An arginine in a glycine-rich loop is the most distinctive residue of the site that this antibody Fv addresses on the RNA-binding protein KhpA. Beside the loop lie a hydrophobic patch on a helix and the target's acidic C-terminus.

Target sequence: MRDLVLWLARELVERKDGVKVEVLERDRSTVLELSVAPDDLGRVIGRGGRTAKALRTVLDAAARREGRRAVLDILD

Starting Fv: VH: QVQLQESGPGLVKPSQTLSLTCSFSGFSLSTPGEGVGWIRQPSGKGLEWLAHIHYDDEKYYNPSLKSRLTISKDTSKNQVSLKITSVTAADTAVYFCAHLDDNIAAFAYWGQGTLVTVSS VL: DIQMTQSTSSLSASVGDRVTITCRASQSIGIVLNWYQQKPGKAVKLLIYYAKLLQSGVPSRFSGSGSGTDYTLTISSLQQEDFATYFCQQSDTDVPTFGQGTKLEIK

Every structure and every effect on binding described here comes from computational prediction, not from measurement. Binder residues are marked HC (heavy chain) or LC (light chain), and unmarked residues belong to the target. Numbering runs sequentially along each chain and follows no antibody scheme.

In the starting model, target R47 rests against HC H54 and forms salt bridges with HC D56, HC E58 and HC D102. Nearby R50 pairs with LC D94 and hydrogen-bonds to HC Y60. LC I31, LC V32 and LC Y50 cover the patch around I45, while LC K52 meets the terminal D76. Each trial is made on, and compared with, the baseline, which is the best design up to that point.

## Trial 1: LC Y50L and LC D94W

Together, LC Y50L in CDR-L2 and LC D94W in CDR-L3 are predicted to diminish binding greatly. In the baseline, LC Y50 lies against L41 and I45 and hydrogen-bonds to the backbone of G42, while LC D94 forms a salt bridge with R50. Leucine is hydrophobic but lacks the ring and hydroxyl of tyrosine, and tryptophan offers arginine no opposite charge. Either loss could matter, but the variant cannot be placed reliably on the target, so its contacts are unknown. Neither edit is kept.

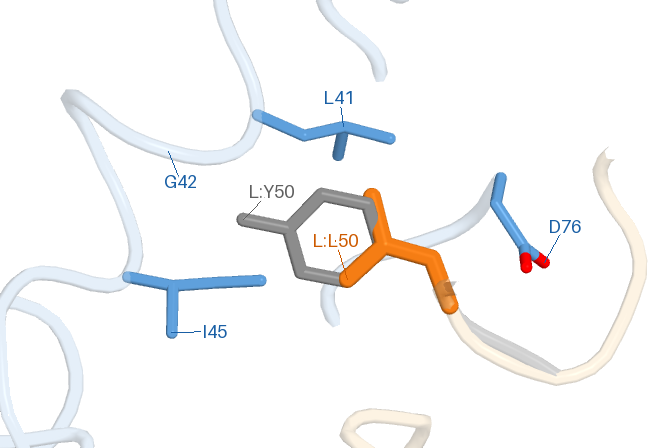
LC Y50L is laid onto the baseline pose near L41, G42, I45 and D76, with the old side chain in gray, the new one in orange and target residues in blue. Dashes in these pictures mark polar contacts in a single prediction; only those that persist from model to model count as bonds in the text.

## Trial 2: HC N103G and LC D92S

Pairing HC N103G in CDR-H3 with LC D92S in CDR-L3 is predicted to diminish binding sharply. The original residues make only glancing contact, HC N103 with G42 and LC D92 with G48 and G49, and the variant yields no dependable model of the complex. Such light contacts do not explain so large a loss. Glycine may loosen CDR-H3, or serine may remove useful negative charge near a basic loop. The baseline is unchanged.

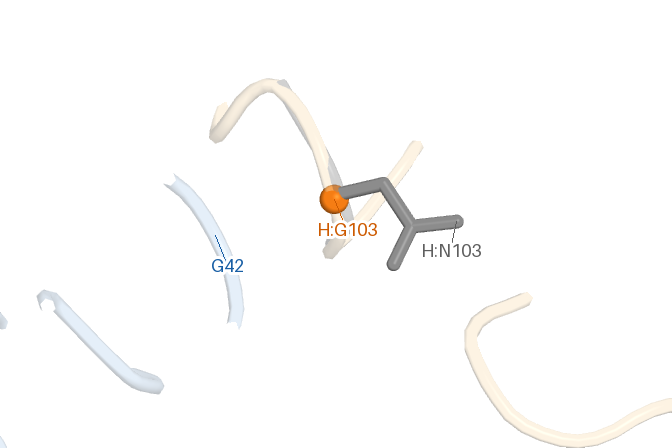
HC N103G is overlaid on the baseline pose beside target G42.

## Trial 3: HC N103F and LC D94S

This trial combines HC N103F with LC D94S and is predicted to diminish binding by a wide margin. Phenylalanine replaces a polar side chain that just reaches G42, and serine removes the carboxylate that pairs with R50. The variant's placement is too uncertain to assign new contacts. Losing the salt bridge is a plausible cause, consistent with trial 1, although the phenylalanine may also contribute. Both edits are dropped.

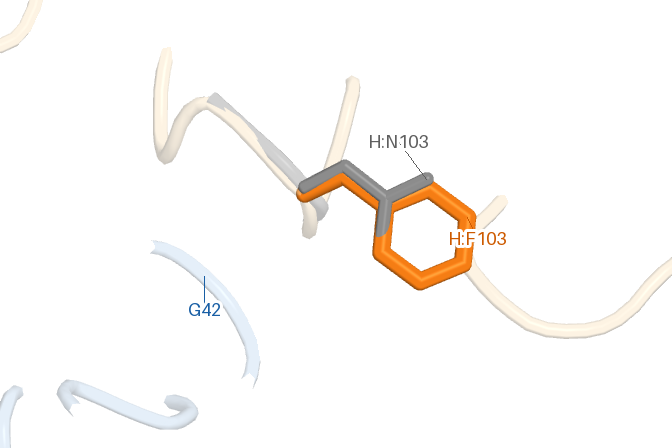
HC N103F appears next to target G42, with the variant superimposed on the baseline pose.

## Trial 4: HC D56Y and LC D94W

With HC D56Y in CDR-H2 and LC D94W, binding is predicted to diminish severely. The baseline aspartates form salt bridges with R47 and R50, respectively. Aromatic rings can stack against arginine, but no credible binding arrangement emerges to suggest that they do so here. This basic loop appears better served by negative charge than by aromatic bulk, and the aspartates stay.

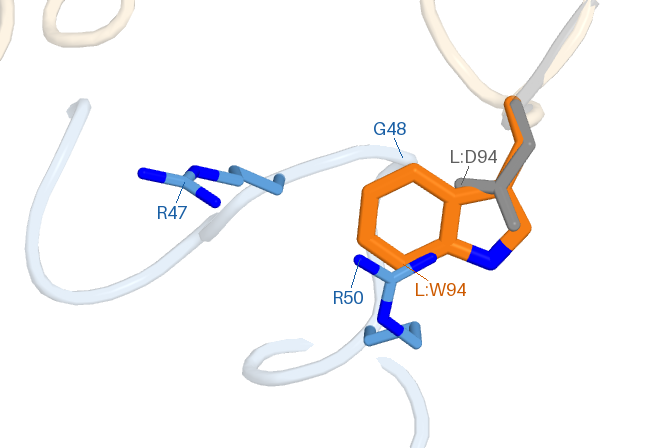
LC D94W is laid onto the baseline pose alongside target R47, G48 and R50.

## Trial 5: HC D56S

On its own, HC D56S is predicted to diminish binding greatly. Serine is small and polar, so crowding is an unlikely cause, but it cannot replace the aspartate's salt bridge to R47. Although HC E58 and HC D102 remain, the complex can no longer be modelled with confidence. This single edit suggests that the carboxylate at HC position 56 is an important part of the acidic pocket around R47, and that its loss could suffice to explain trial 4. The starting design remains the baseline.

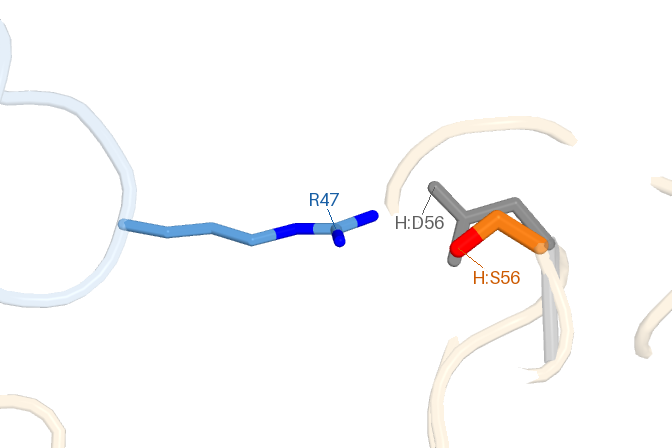
HC D56S is shown with target R47, the variant overlaid on the baseline pose.

## Trial 6: LC A51R and LC T93N

LC A51R in CDR-L2, made alongside LC T93N in CDR-L3, is predicted to diminish binding. The alanine only grazes D76, and the arginine extends along D73, I74, L75 and D76 without forming a salt bridge to either aspartate. The asparagine keeps the threonine's faint contact with G48 and adds another with K53. Meanwhile, LC I31 loses its packing against D76. The pair seems to trade a close fit for loose contacts, and it is not carried forward.

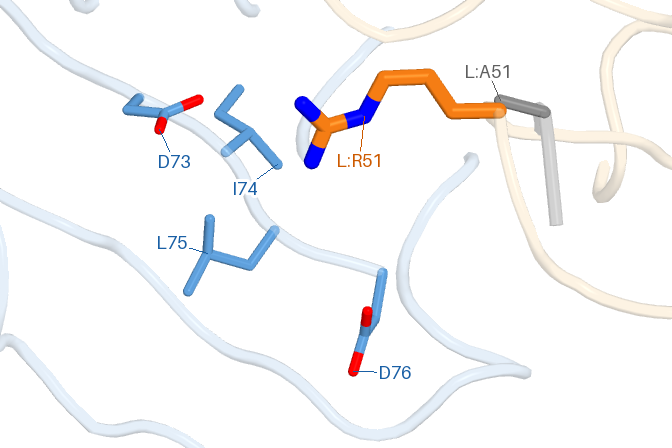
LC A51R is shown beside target D73, I74, L75 and D76.

## Trial 7: HC P32K and HC N103K

Introducing lysines through HC P32K in CDR-H1 and HC N103K in CDR-H3 is predicted to boost binding. HC position 32 has no persistent contact with the target as either proline or lysine, and HC K103 brushes G42 much as the asparagine does. The contacts therefore leave the gain unexplained. A change in loop conformation or a longer-range charge effect is possible, but neither edit can be credited separately. Both enter the baseline.

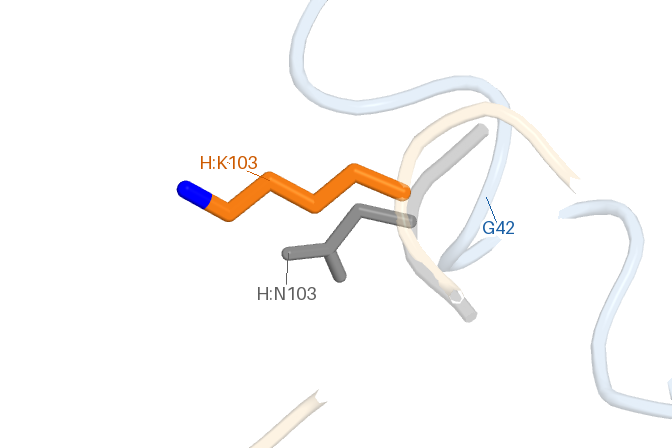
HC N103K is shown near target G42.

## Trial 8: LC K52E and LC T93R

The combination of LC K52E in CDR-L2 and LC T93R is predicted to diminish binding steeply. In the baseline, LC K52 lies against D76, forms a salt bridge with it and hydrogen-bonds to its backbone. The variant binds in a different pose, in which LC E52 hydrogen-bonds to S29 and pairs with R69, and LC position 93 skims K53 instead of G48. Repulsion between glutamate and the acidic C-terminus would account for the shift, though an added arginine near the basic loop could also play a part. Neither edit is retained.

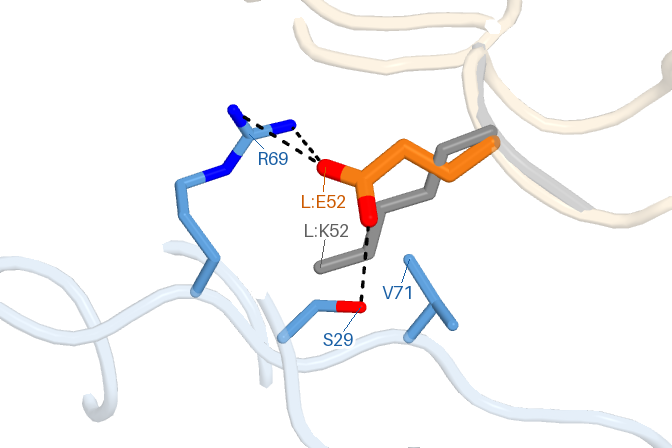
LC K52E is shown with target S29, R69 and V71, with the baseline binder laid onto the new pose.

## Trial 9: HC A105N

A single CDR-H3 edit, HC A105N, is predicted to boost binding. The alanine makes no lasting contact, whereas the asparagine hydrogen-bonds to the backbone of G46 and G48, on either side of R47. Glycines leave their main chain accessible, which suits an amide able to both donate and accept hydrogen bonds. LC Y50 loses its hydrogen bond to the G42 backbone, but the new bonds appear to outweigh that cost. HC A105N joins the baseline.

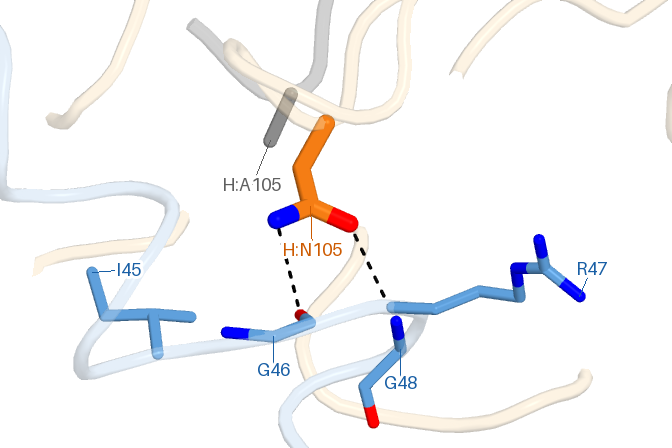
HC A105N is shown with target I45, G46, R47 and G48.

## Trial 10: LC P96L

LC P96L in CDR-L3 is predicted to leave binding essentially unchanged. Neither proline nor leucine engages the target consistently at this position. The loop apparently tolerates the loss of proline's rigid ring, while the added hydrophobic side chain finds no partner on the target. The baseline keeps its proline.

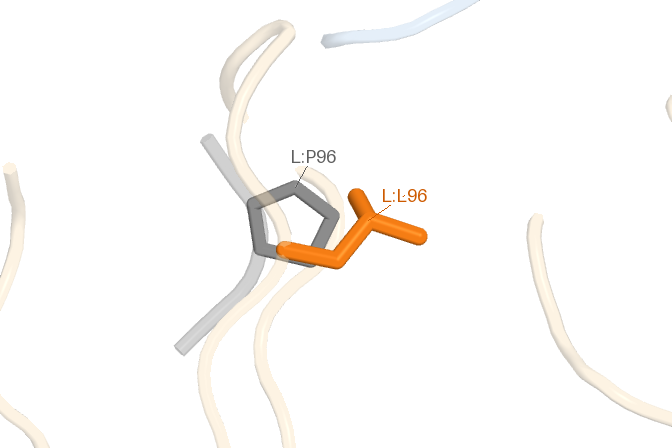
LC P96L is shown with no target residue close enough to be drawn.

## Trial 11: LC T93I

Binding is predicted to diminish greatly with LC T93I. Both side chains make only marginal contact with G48, but the surrounding interface changes. HC N105 loses its hydrogen bond to the G46 backbone, while LC I31 gains packing against I74, LC Y50 regains its bond to the G42 backbone, and LC D94 forms a main-chain hydrogen bond with G48. These mixed changes do not readily account for the size of the loss. Isoleucine preserves the branching of threonine but lacks its hydroxyl and is larger, so a small polar residue may help seat CDR-L3 against the target loop. The threonine stays.

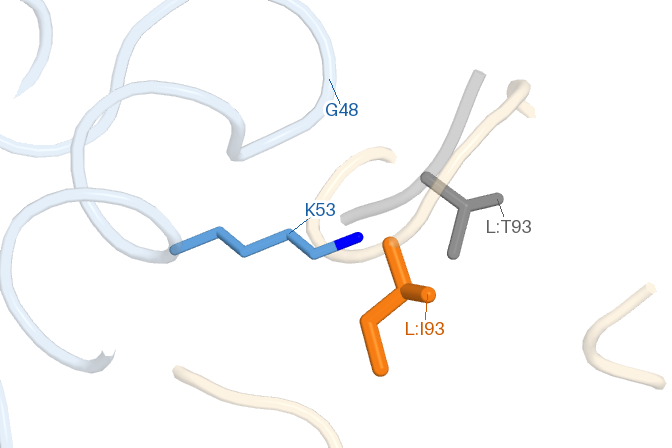
LC T93I is shown near target G48 and K53.

## Trial 12: HC E34Q and HC Y60N

HC E34Q in CDR-H1 and HC Y60N in CDR-H2 are jointly predicted to boost binding. HC position 34 has no stable target contact before or after the edit. HC Y60 lies against R47 and hydrogen-bonds to R50, and the shorter asparagine gives up both interactions. Elsewhere, HC K103 now packs against D39, and LC K52 gains a hydrogen bond to the D76 backbone. The Fv may settle more favorably once the ring or the charge is removed, but the trial does not separate the two. Both edits are carried forward.

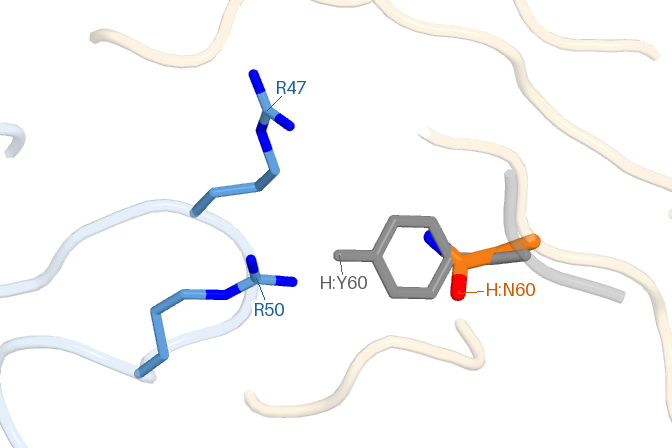
HC Y60N is shown with target R47 and R50.

## Trial 13: LC I31W and LC A51N

Making LC I31W in CDR-L1 together with LC A51N is predicted to diminish binding. The isoleucine fits against L41, I45 and D76; the tryptophan keeps I45 but otherwise reaches to A52, R56 and I74. LC N51 loses the alanine's slight contact with D76. HC K103 gains a main-chain hydrogen bond with G42 but no longer packs against D39, HC N105 loses its bond to G48, and LC V32 loses its packing on I45. The bulky ring may win its own contacts by displacing those of other residues, although a role for the asparagine cannot be excluded. The baseline stands.

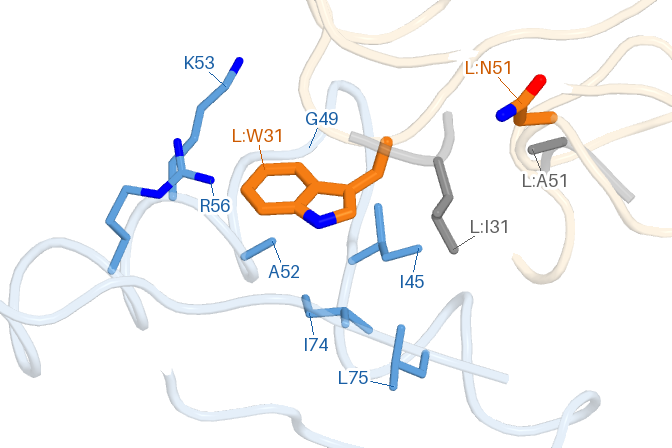
LC I31W and LC A51N are shown among target residues including I45, A52, R56 and I74.

## Trial 14: LC I31M

The edit LC I31M is predicted to diminish binding. In place of the isoleucine's packing against L41, I45 and D76, methionine makes only a passing contact with I74. LC K52 also loses its packing against D76 and its hydrogen bond to that residue's backbone. Hydrophobicity alone thus seems insufficient here. In line with trial 13, the compact, branched isoleucine probably fits the space between the helix and the C-terminus better than a longer side chain, and it is retained.

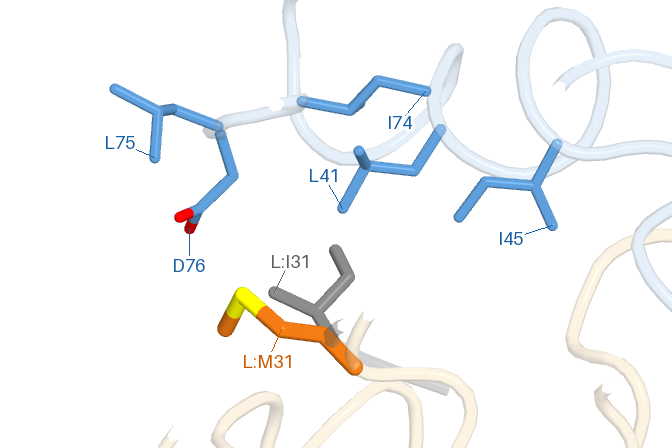
LC I31M is shown with target L41, I45, I74, L75 and D76.

## Trial 15: HC Y55V

With HC Y55V in CDR-H2, predicted binding stays about the same. The tyrosine sits at the fringe of R47, and valine has no regular contact with the target. Elsewhere, LC D92 gains a salt bridge with K53 while LC K52 loses its hydrogen bond to the D76 backbone, changes that may offset each other. The ring appears to contribute little, and the edit is not adopted.

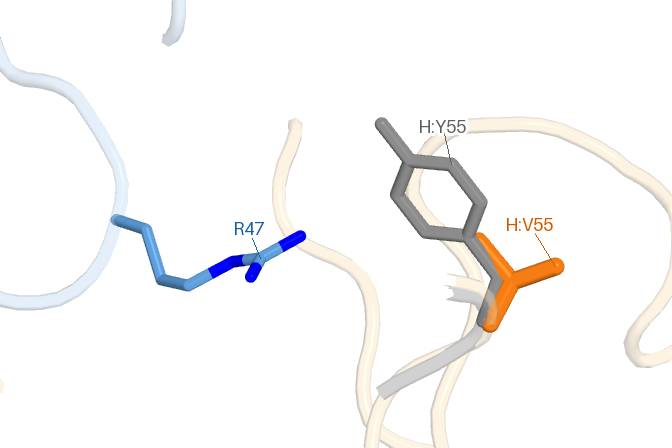
HC Y55V is shown beside target R47.

## The final design

The best design of the series is the baseline set in trial 12. It carries HC P32K, HC E34Q, HC Y60N, HC N103K and HC A105N with an unchanged light chain. Together these edits are predicted to boost binding greatly over the start, and the interface is modelled with confidence.

Final Fv: VH: QVQLQESGPGLVKPSQTLSLTCSFSGFSLSTKGQGVGWIRQPSGKGLEWLAHIHYDDEKNYNPSLKSRLTISKDTSKNQVSLKITSVTAADTAVYFCAHLDDKINAFAYWGQGTLVTVSS VL: DIQMTQSTSSLSASVGDRVTITCRASQSIGIVLNWYQQKPGKAVKLLIYYAKLLQSGVPSRFSGSGSGTDYTLTISSLQQEDFATYFCQQSDTDVPTFGQGTKLEIK

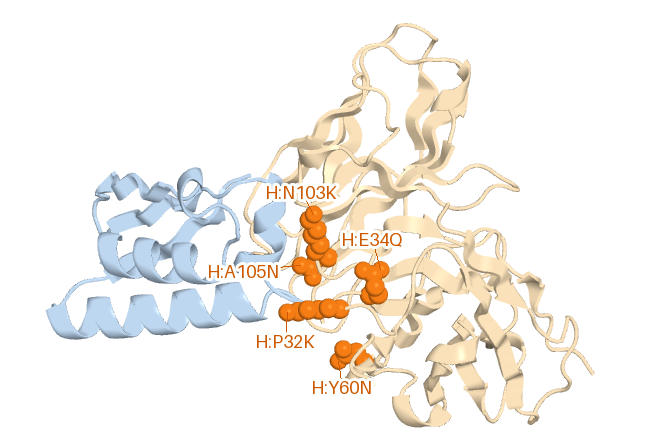
The whole final complex is shown with the target in pale blue, the binder in pale orange and the side chains that differ from the start as orange spheres.

## What the target asks of a binder

The predictions favor an acidic pocket for the target's arginines. HC D56, HC E58 and HC D102 form salt bridges with R47, supported by packing and hydrogen bonding from HC H54, while HC E58 and LC D94 pair with R50. The evidence is most direct for HC D56, since LC D94 is replaced only alongside other edits. The neighboring glycines favor a hydrogen-bonding side chain, supplied by asparagine at HC position 105.

On the hydrophobic patch, the favored arrangement has compact, branched side chains at LC I31 and LC V32 and an aromatic ring at LC Y50. Lysines suit the acidic edges of the site, with LC K52 at D76 and HC K103 against D39, although neither is tested alone. LC position 93 favors threonine despite its minimal contact, whereas HC Y55, HC Y60 and LC P96 appear replaceable.

The predictions argue against removing the carboxylates that face R47 and R50, placing negative charge opposite D76, or putting longer or bulkier side chains at LC positions 31, 51 and 93. Across this site, they favor matched charge and a close fit over side chains that merely reach more of the target.